# Minibinder mutations against a STAS protein from Desulfocurvibacter africanus

Target sequence: MGNCEKVDDRLVLSGEFTIEHAADLKAFLAEAAAAGGPGLVDLTQVTRAGISLFQLLISFATTMEASGFDVRFTGLNEYLTSLAETAGVRDALAPHIAEGG

Starting binder, 89 residues: SKELRKEVEKTVKDAFPGGEDFRPLIKIKSSKKGITLSFDAPKPNKLMADVMIKELREHFKDKDVEVSGEVDKKKKKINIFIEFLGANN

Modelled complex:
Amino acid sequence: MGNCEKVDDRLVLSGEFTIEHAADLKAFLAEAAAAGGPGLVDLTQVTRAGISLFQLLISFATTMEASGFDVRFTGLNEYLTSLAETAGVRDALAPHIAEGG
Amino acid sequence: SKELRKEVEKTVKDAFPGGEDFRPLIKIKSSKKGITLSFDAPKPNKLMADVMIKELREHFKDKDVEVSGEVDKKKKKINIFIEFLGANN
Repeated sequence: MGNCEKVDDRLVLSGEFTIEHAADLKAFLAEAAAAGGPGLVDLTQVTRAGISLFQLLISFATTMEASGFDVRFTGLNEYLTSLAETAGVRDALAPHIAEGG
Repeated sequence: SKELRKEVEKTVKDAFPGGEDFRPLIKIKSSKKGITLSFDAPKPNKLMADVMIKELREHFKDKDVEVSGEVDKKKKKINIFIEFLGANN
């Protein structure tokens, strides 16, 4: 069960984000993109993820940048980083990662 | 069936939102036998394909589909196939 929440200047994702949650995450990110931000996505509380999480985050970042807004991801732990590498999306994700880690 | 196809297509398009306002990482093709997901990977390997296959198989485990995939090192692509099984019409 994943939850998406706008907290101050951050989009906070918590819990599980697999294919079953993709529609809700897509709608949340689409609303944020239409509003022009915020462009900081906090992944600290993500406990389980599928490849769809990364696909949606990369798509969100690309959309925001086309509109002139930077998107940064924070809180990628070792689990999420390893999953992104295994799934072959690390290179697409890397330009958007805030701070080295 | 037509209902199963729509369900699978919606799931895939929501999880891999290519072709709209987003820049797609995955190309989606529909055919009578199923749905093909193709994505570019500079260094494709079997583990990348297996991660996606496993996730799709688990999601569709109670549906009449088969999920498989292949690594195309020459074209630097991974292709995932979701095939509709049986005579669903």

The target is the sulfate transporter/antisigma-factor antagonist STAS from Desulfocurvibacter africanus, possibly just one domain of it. The site is mostly helical. The binder's first helix lies against target I19, A22, A23, K26, I51, Q55 and L56, and the following loop covers target Q55, I58, S59, F60, T62 and T63. Its second helix runs from target T86 and G88, past G50 and I51, to I19 and E20.

All structures and outcomes here are computer predictions without experimental confirmation. Mutations always refer to the binder. Each variant is compared with the reference, the best design so far, and its mutations are kept only if it ranks better.

## 1. D14W and F22L

D14W with F22L is predicted to impair binding. In the reference, binder D14 in the first helix forms a salt bridge with target K26, and loop residue F22 rests on target S59, F60 and T63. Tryptophan removes the charge and leucine covers less surface. Either could matter, but the variant cannot be placed reliably on the target.

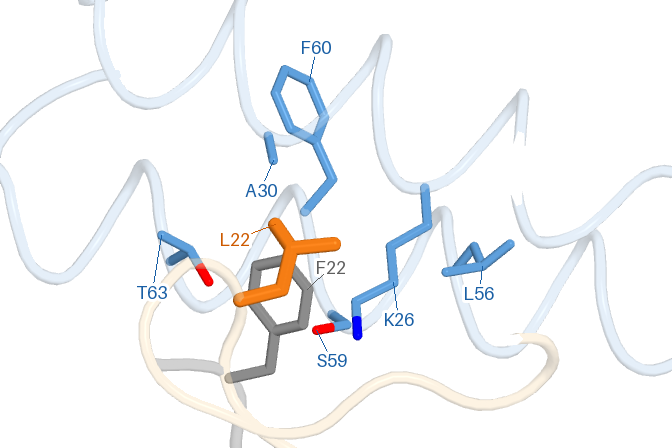
F22L, with the old side chain in gray, the new one in orange, and target K26, A30, L56, S59, F60 and T63 in blue. Throughout, dashed lines are the polar contacts of just the one model drawn; the description keeps to bonds found in a majority of the models.

## 2. L25I and L47Y

With L25I and L47Y, predicted binding is essentially unchanged. Isoleucine in the binder's loop keeps leucine's contacts with target Q55 and I58, as suits a similarly sized hydrophobe. In the second helix, tyrosine only grazes target T86, where leucine sat more closely.

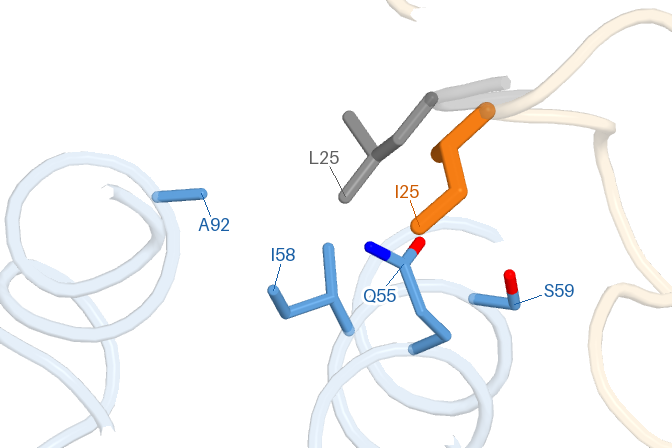
L25I beside target Q55, I58, S59 and A92.

## 3. K10I and L47N

K10I plus L47N ranks about level with the reference. Position 10 in the binder's first helix loses a marginal contact with target A23, and asparagine at 47 hardly reaches target T86. With both a large aromatic and a small polar residue tolerated, leucine's packing there appears dispensable.

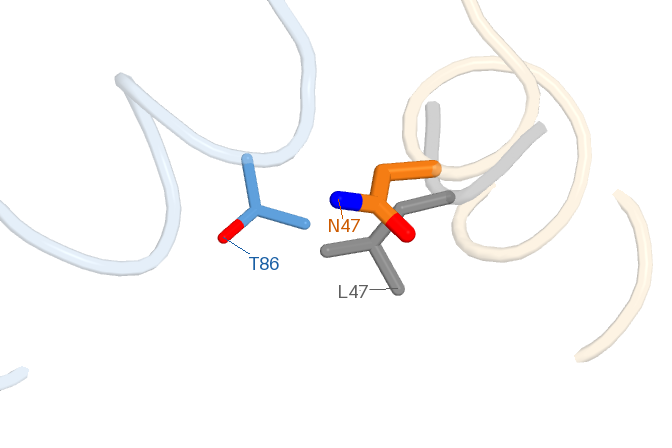
L47N next to target T86.

## 4. E55I and L56Y

E55I and L56Y make predicted binding much weaker. Binder E55, in the second helix, normally hydrogen bonds to the backbone of target I19 and I51, while binder L56 leans on target I19. Isoleucine's side chain cannot make those bonds, and tyrosine may crowd the spot. No dependable pose emerges to distinguish these explanations.

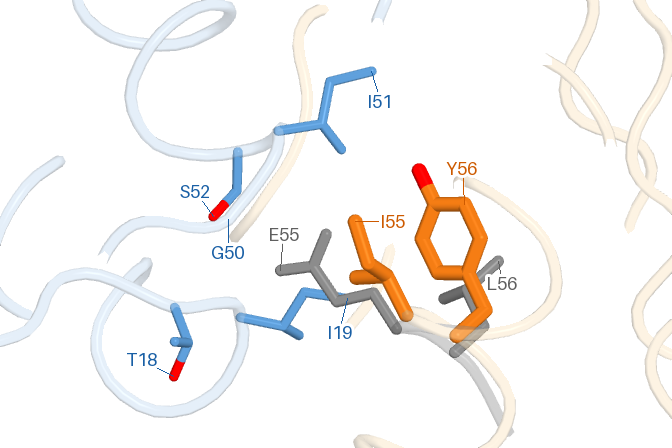
E55I and L56Y laid onto the reference's pose, with target T18, I19, G50, I51 and S52.

## 5. R23A and L25M

R23A with L25M leaves the ranking about where it was. In the binder's loop, alanine retains arginine's contact with target T62, and its backbone hydrogen bonds to target S59 and T63. Methionine keeps target I58 and trades Q55 for S59. Arginine's length and charge seem unnecessary here.

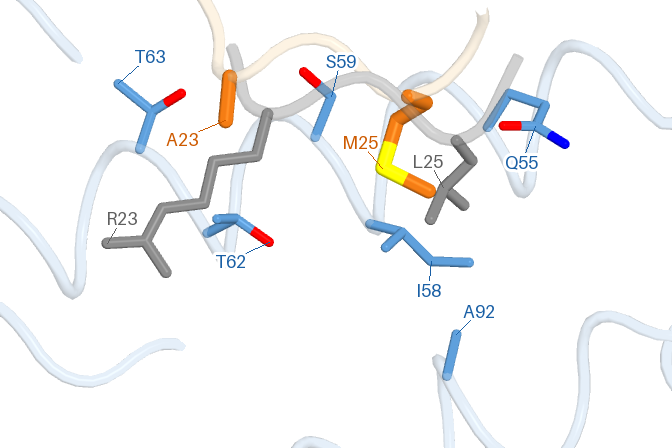
R23A and L25M with target Q55, I58, S59, T62, T63 and A92.

## 6. D14V and A15S

The variant carrying D14V and A15S ranks worse. Valine gives up the salt bridge to target K26, and serine puts a hydroxyl where binder A15 meets the hydrophobic target I19. Both also favor helices less than alanine does. The pose is uncertain, and although this is another setback involving binder D14, neither variant isolates it.

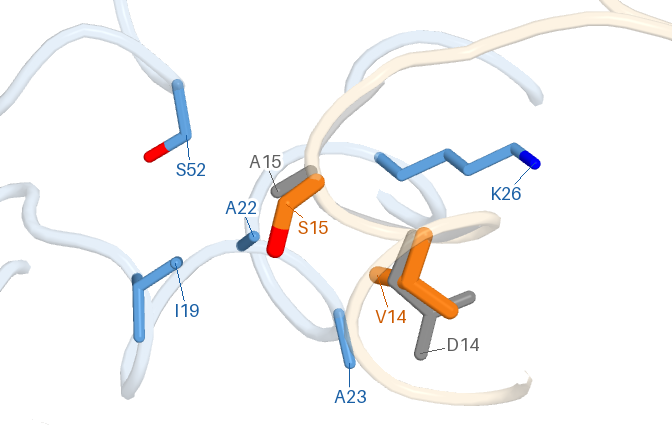
D14V and A15S near target I19, A22, A23, K26 and S52.

## 7. F22L and E55V

Combining F22L and E55V is predicted to impair binding severely. Leucine again removes the ring lying against target S59, F60 and T63, and valine cannot hydrogen bond to the target backbone as glutamate does. No reliable pose results. The drop exceeds that of variant 1, which also carries F22L, suggesting that binder E55 is especially important.

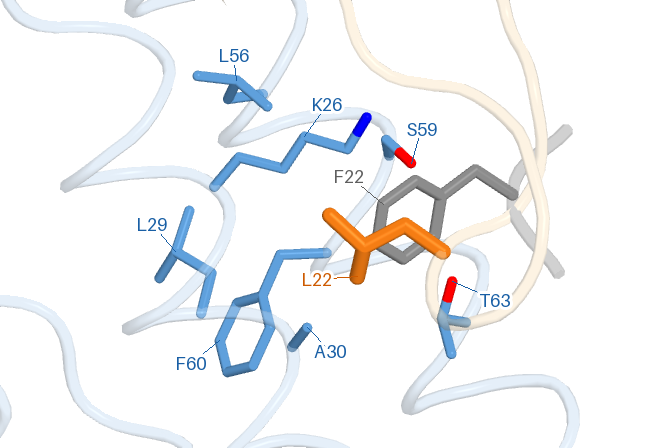
F22L among target K26, L29, A30, L56, S59, F60 and T63.

## 8. M48Q and G86N

M48Q and G86N have no clear effect on predicted binding. Methionine in the binder's second helix touches target G88, and the similarly long glutamine reaches both A87 and G88. Binder loop position 86 has no lasting target contact in either form. Elsewhere, binder D14 slips off target A22.

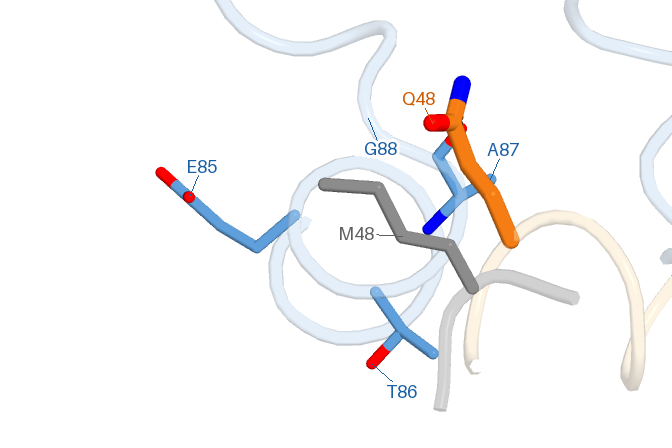
M48Q alongside target E85, T86, A87 and G88.

## 9. E55R and H59E

For E55R with H59E, predicted binding is far weaker. Arginine replaces a hydrogen-bond acceptor with a long, positive donor, a poor match if the target backbone offers NH groups here. Glutamate at 59 replaces a ring lying on target I19 and E20, and may repel the latter. With no trustworthy pose these remain inferences, but every replacement of binder E55 so far accompanies a large loss.

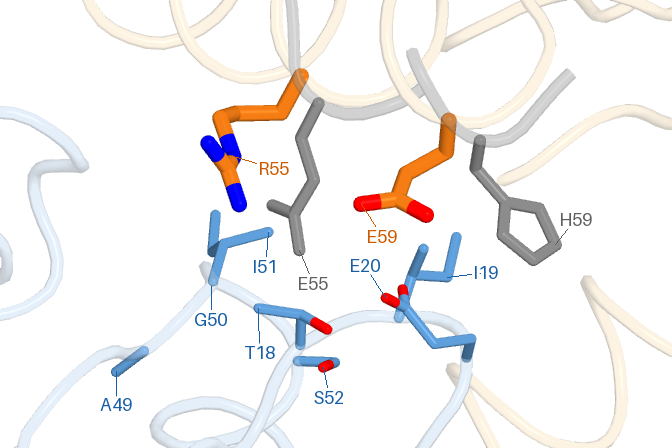
E55R and H59E with target T18, I19, E20, A49, G50, I51 and S52.

## 10. P17R, F39K and L56I

P17R, F39K and L56I together are predicted to improve binding, and become part of the reference. On the binder's second strand, F39 has no steady target contact, whereas lysine hydrogen bonds to the backbone of target A87, presumably at its carbonyl.

The other two sites loosen. Arginine at 17 brushes target S59 where proline rested on target L56, and isoleucine at 56 only skims target I19. Binder F16 gains target I19 and S52, and M48 gains target A87, while binder D14, L25 and V51 lose target A22, Q55 and T86 respectively. The new hydrogen bond is a plausible contributor, though not an isolated one.

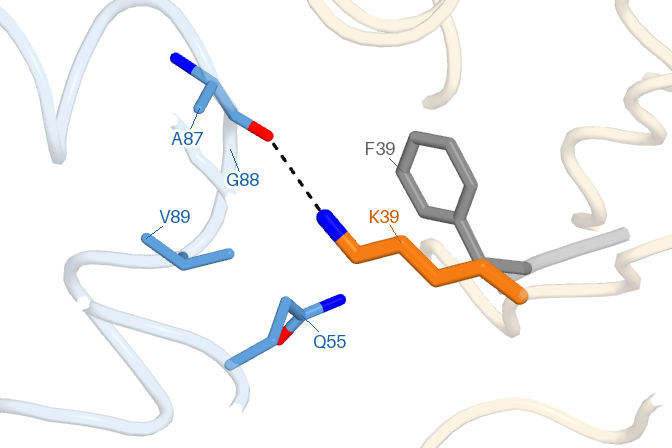
F39K with target Q55, A87, G88 and V89.

## 11. R23I and L47E

R23I with L47E ranks better, and both mutations are carried forward. In this reference, binder R23 already makes backbone hydrogen bonds to target S59 and T63 and touches T62. Isoleucine keeps all that and adds packing against target T63, perhaps because its branched side chain suits the threonine methyl groups. Glutamate at 47 meets target T86 as leucine did, so the visible change is at 23, though the credit may be shared.

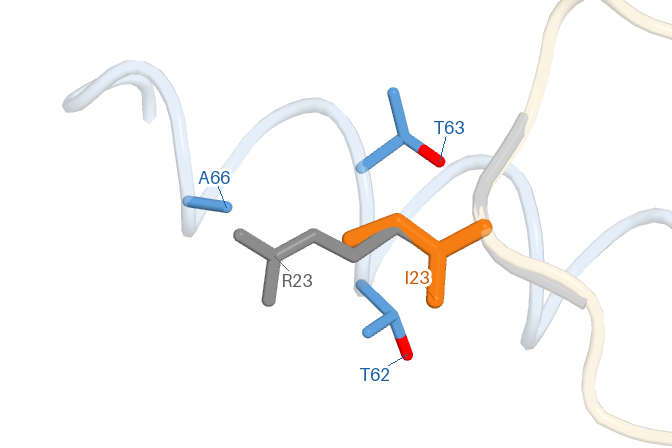
R23I against target T62, T63 and A66.

## 12. G18D, D21S and I23L

G18D, D21S and I23L, all in the binder's loop, give weaker predicted binding. Aspartate at 18 loses glycine's faint contacts with target K26 and L56. Serine at 21 forfeits a salt bridge to target K26 and most of the contact with A30. Leucine keeps the backbone bonds but no longer packs against target T63. Binder L25 regains target Q55, apparently too little to compensate.

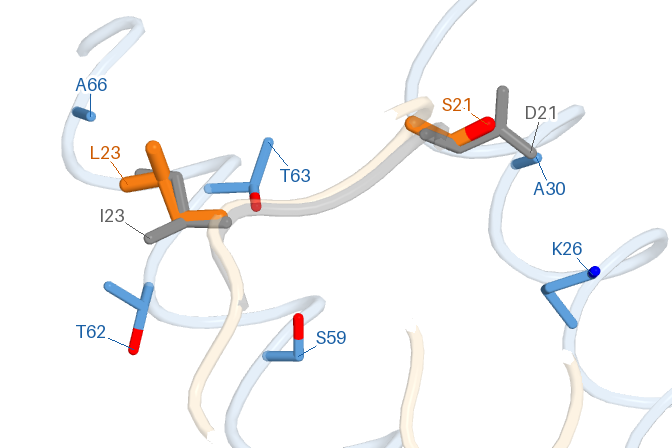
I23L and D21S with target K26, A30, S59, T62, T63 and A66.

## 13. M48Q and H59Y

With M48Q and H59Y, predicted binding is stronger, and this becomes the reference. Both second-helix positions keep their partners: target A87 and G88 for glutamine, and target I19 and E20 for tyrosine. The larger ring may cover target I19 more fully. M48Q was part of a neutral pair in variant 8, which points toward tyrosine, although the background differed.

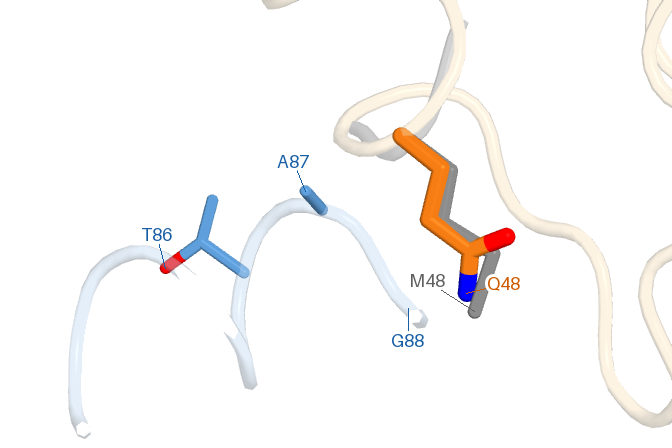
M48Q beside target T86, A87 and G88.

## 14. I23H, I26L and Y59H

The combination of I23H, I26L and Y59H ranks worse. Histidine at 23 makes backbone bonds but loses packing against target T63, and leucine at loop position 26 draws away from target Q55. Binder K39 also loses its bond to target A87. Histidine at 59 adds a hydrogen bond to target E20 and binder L25 picks up target Q55, yet these seem not to cover the losses.

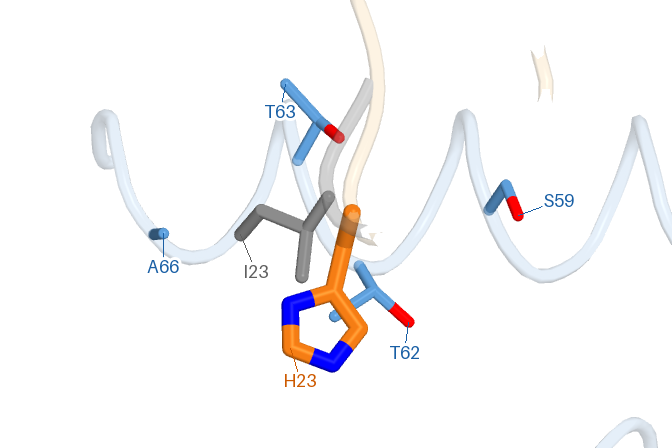
I23H near target S59, T62, T63 and A66.

## 15. I23E and K39F

I23E and K39F are predicted to weaken binding sharply. Glutamate makes backbone bonds to target S59 and T63 but gives up isoleucine's packing on the latter. Phenylalanine touches target Q55 and cannot replace lysine's bond to target A87. Binder E55 gains contact with target I51, while binder I26, V51 and I56 lose target Q55, A87 and I19 respectively, suggesting a wider loosening.

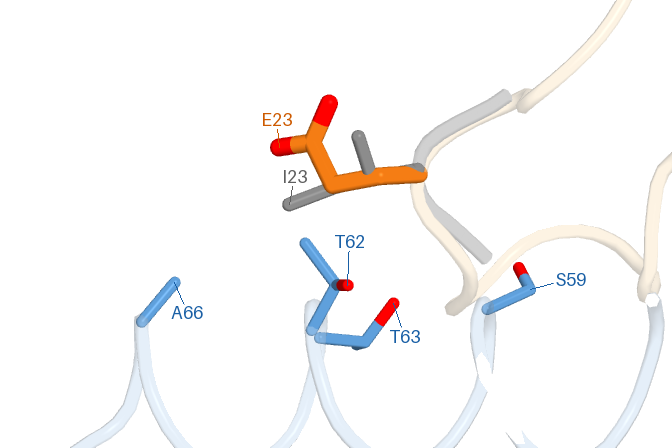
I23E with target S59, T62, T63 and A66.

## 16. T11L and I23M

T11L paired with I23M ranks far worse. Leucine in the binder's first helix presses on target I19, which threonine only grazed, while binder I56 loses that same residue, possibly displaced. Methionine keeps target T62 and the backbone bond to T63 but loses the packing there. These modest shifts do not readily explain so large a drop.

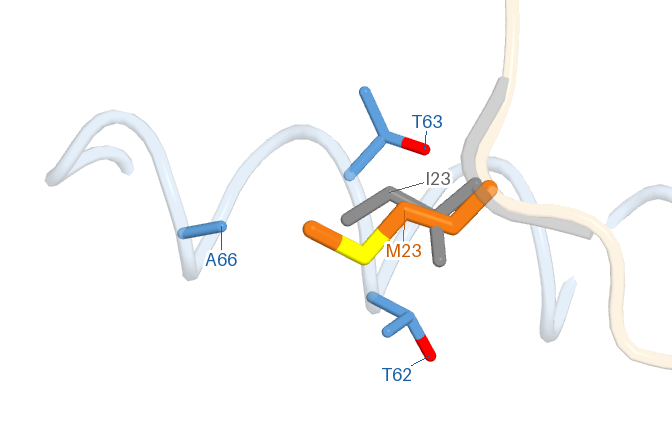
I23M next to target T62, T63 and A66.

## 17. R17S and F60Y

R17S with F60Y is predicted to improve binding, and both enter the reference. Serine in the binder's first helix makes only slight contact with target S59, as arginine did. Neither ring at second-helix position 60 holds a target contact. Binder D14 and F22 newly pack against target K26, so the benefit may be indirect, but the mutated residues' own contacts do not explain it.

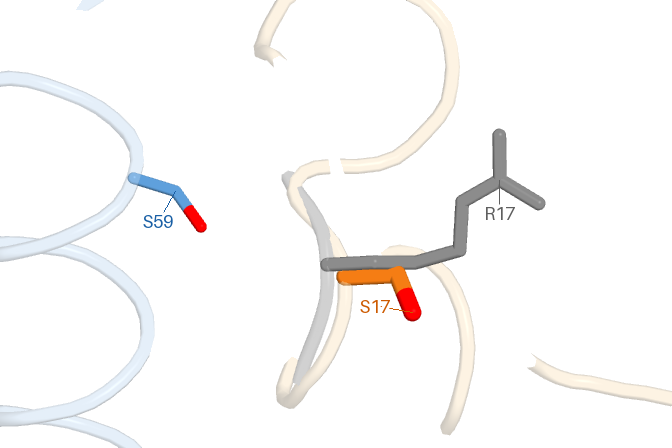
R17S near target S59.

## 18. F84Y and G86N

After F84Y and G86N, predicted binding stays about the same. These positions, on the binder's fourth strand and the following loop, make no lasting target contact before or after. Binder M52 gains contact with target I51 without evident benefit.

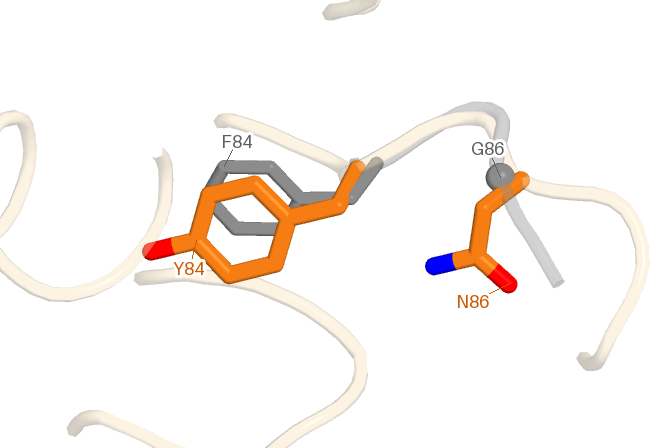
F84Y and G86N, with no target residue close enough to draw.

## 19. G34R, S38T and K75E

G34R, S38T and K75E rank on a par with the reference. Binder positions 34 and 75 are in loops and 38 is on the second strand. None engages the target steadily in either form, which probably explains why even the charge changes pass unnoticed.

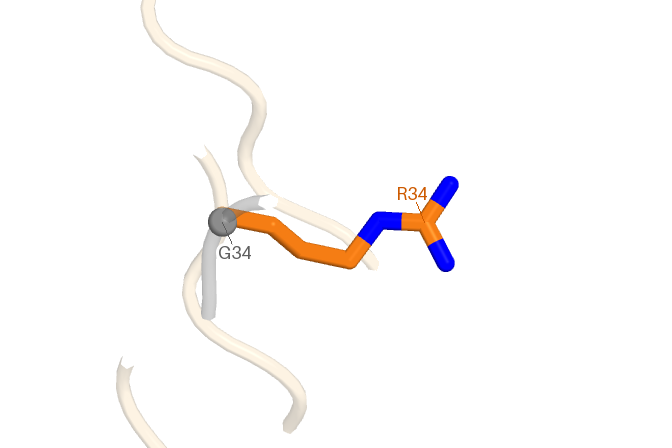
G34R, with no target residue within drawing range.

## The final design

Variant 17 is the best overall, ranking far better than the start with a confidently predicted interface. It carries P17S, R23I, F39K, L47E, M48Q, L56I, H59Y and F60Y.

Final sequence: SKELRKEVEKTVKDAFSGGEDFIPLIKIKSSKKGITLSKDAPKPNKEQADVMIKEIREYYKDKDVEVSGEVDKKKKKINIFIEFLGANN

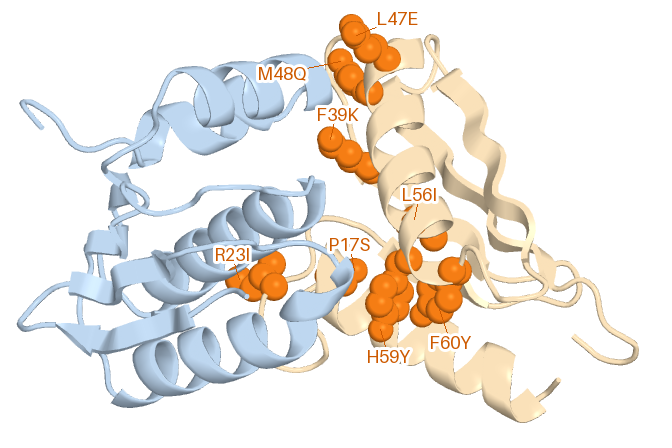
The whole final complex, with the target pale blue, the binder pale orange and side chains that differ from the start as orange spheres.

## What this target wants

Mutations always come in groups here, so each preference is an inference. The predictions most clearly favor glutamate at binder position 55, which finally hydrogen bonds to the backbone of target I19, I51 and S52. Variants with isoleucine, valine or arginine there all fare much worse.

In the binder's loop, they favor aromatic F22, spread across target K26, L29, A30, L56, S59, F60 and T63, and branched I23 against target T62 and T63. Variants swapping that isoleucine for leucine, histidine, glutamate or methionine all rank lower. Binder I26 supplies packing at target Q55.

The predictions also favor acidic binder D14 and D21 paired with target K26, and binder K39 donating a hydrogen bond to the backbone of target A87. Around target I19 they prefer binder T11, a small nonpolar A15 and a ring at 59, apparently best as tyrosine.

Binder positions 25, 47 and 48 tolerate some variety, and changes away from the interface mostly do little. The changes to avoid are those that remove the backbone-binding or salt-bridging side chains, shrink F22, or possibly crowd target I19 from positions 11 and 56.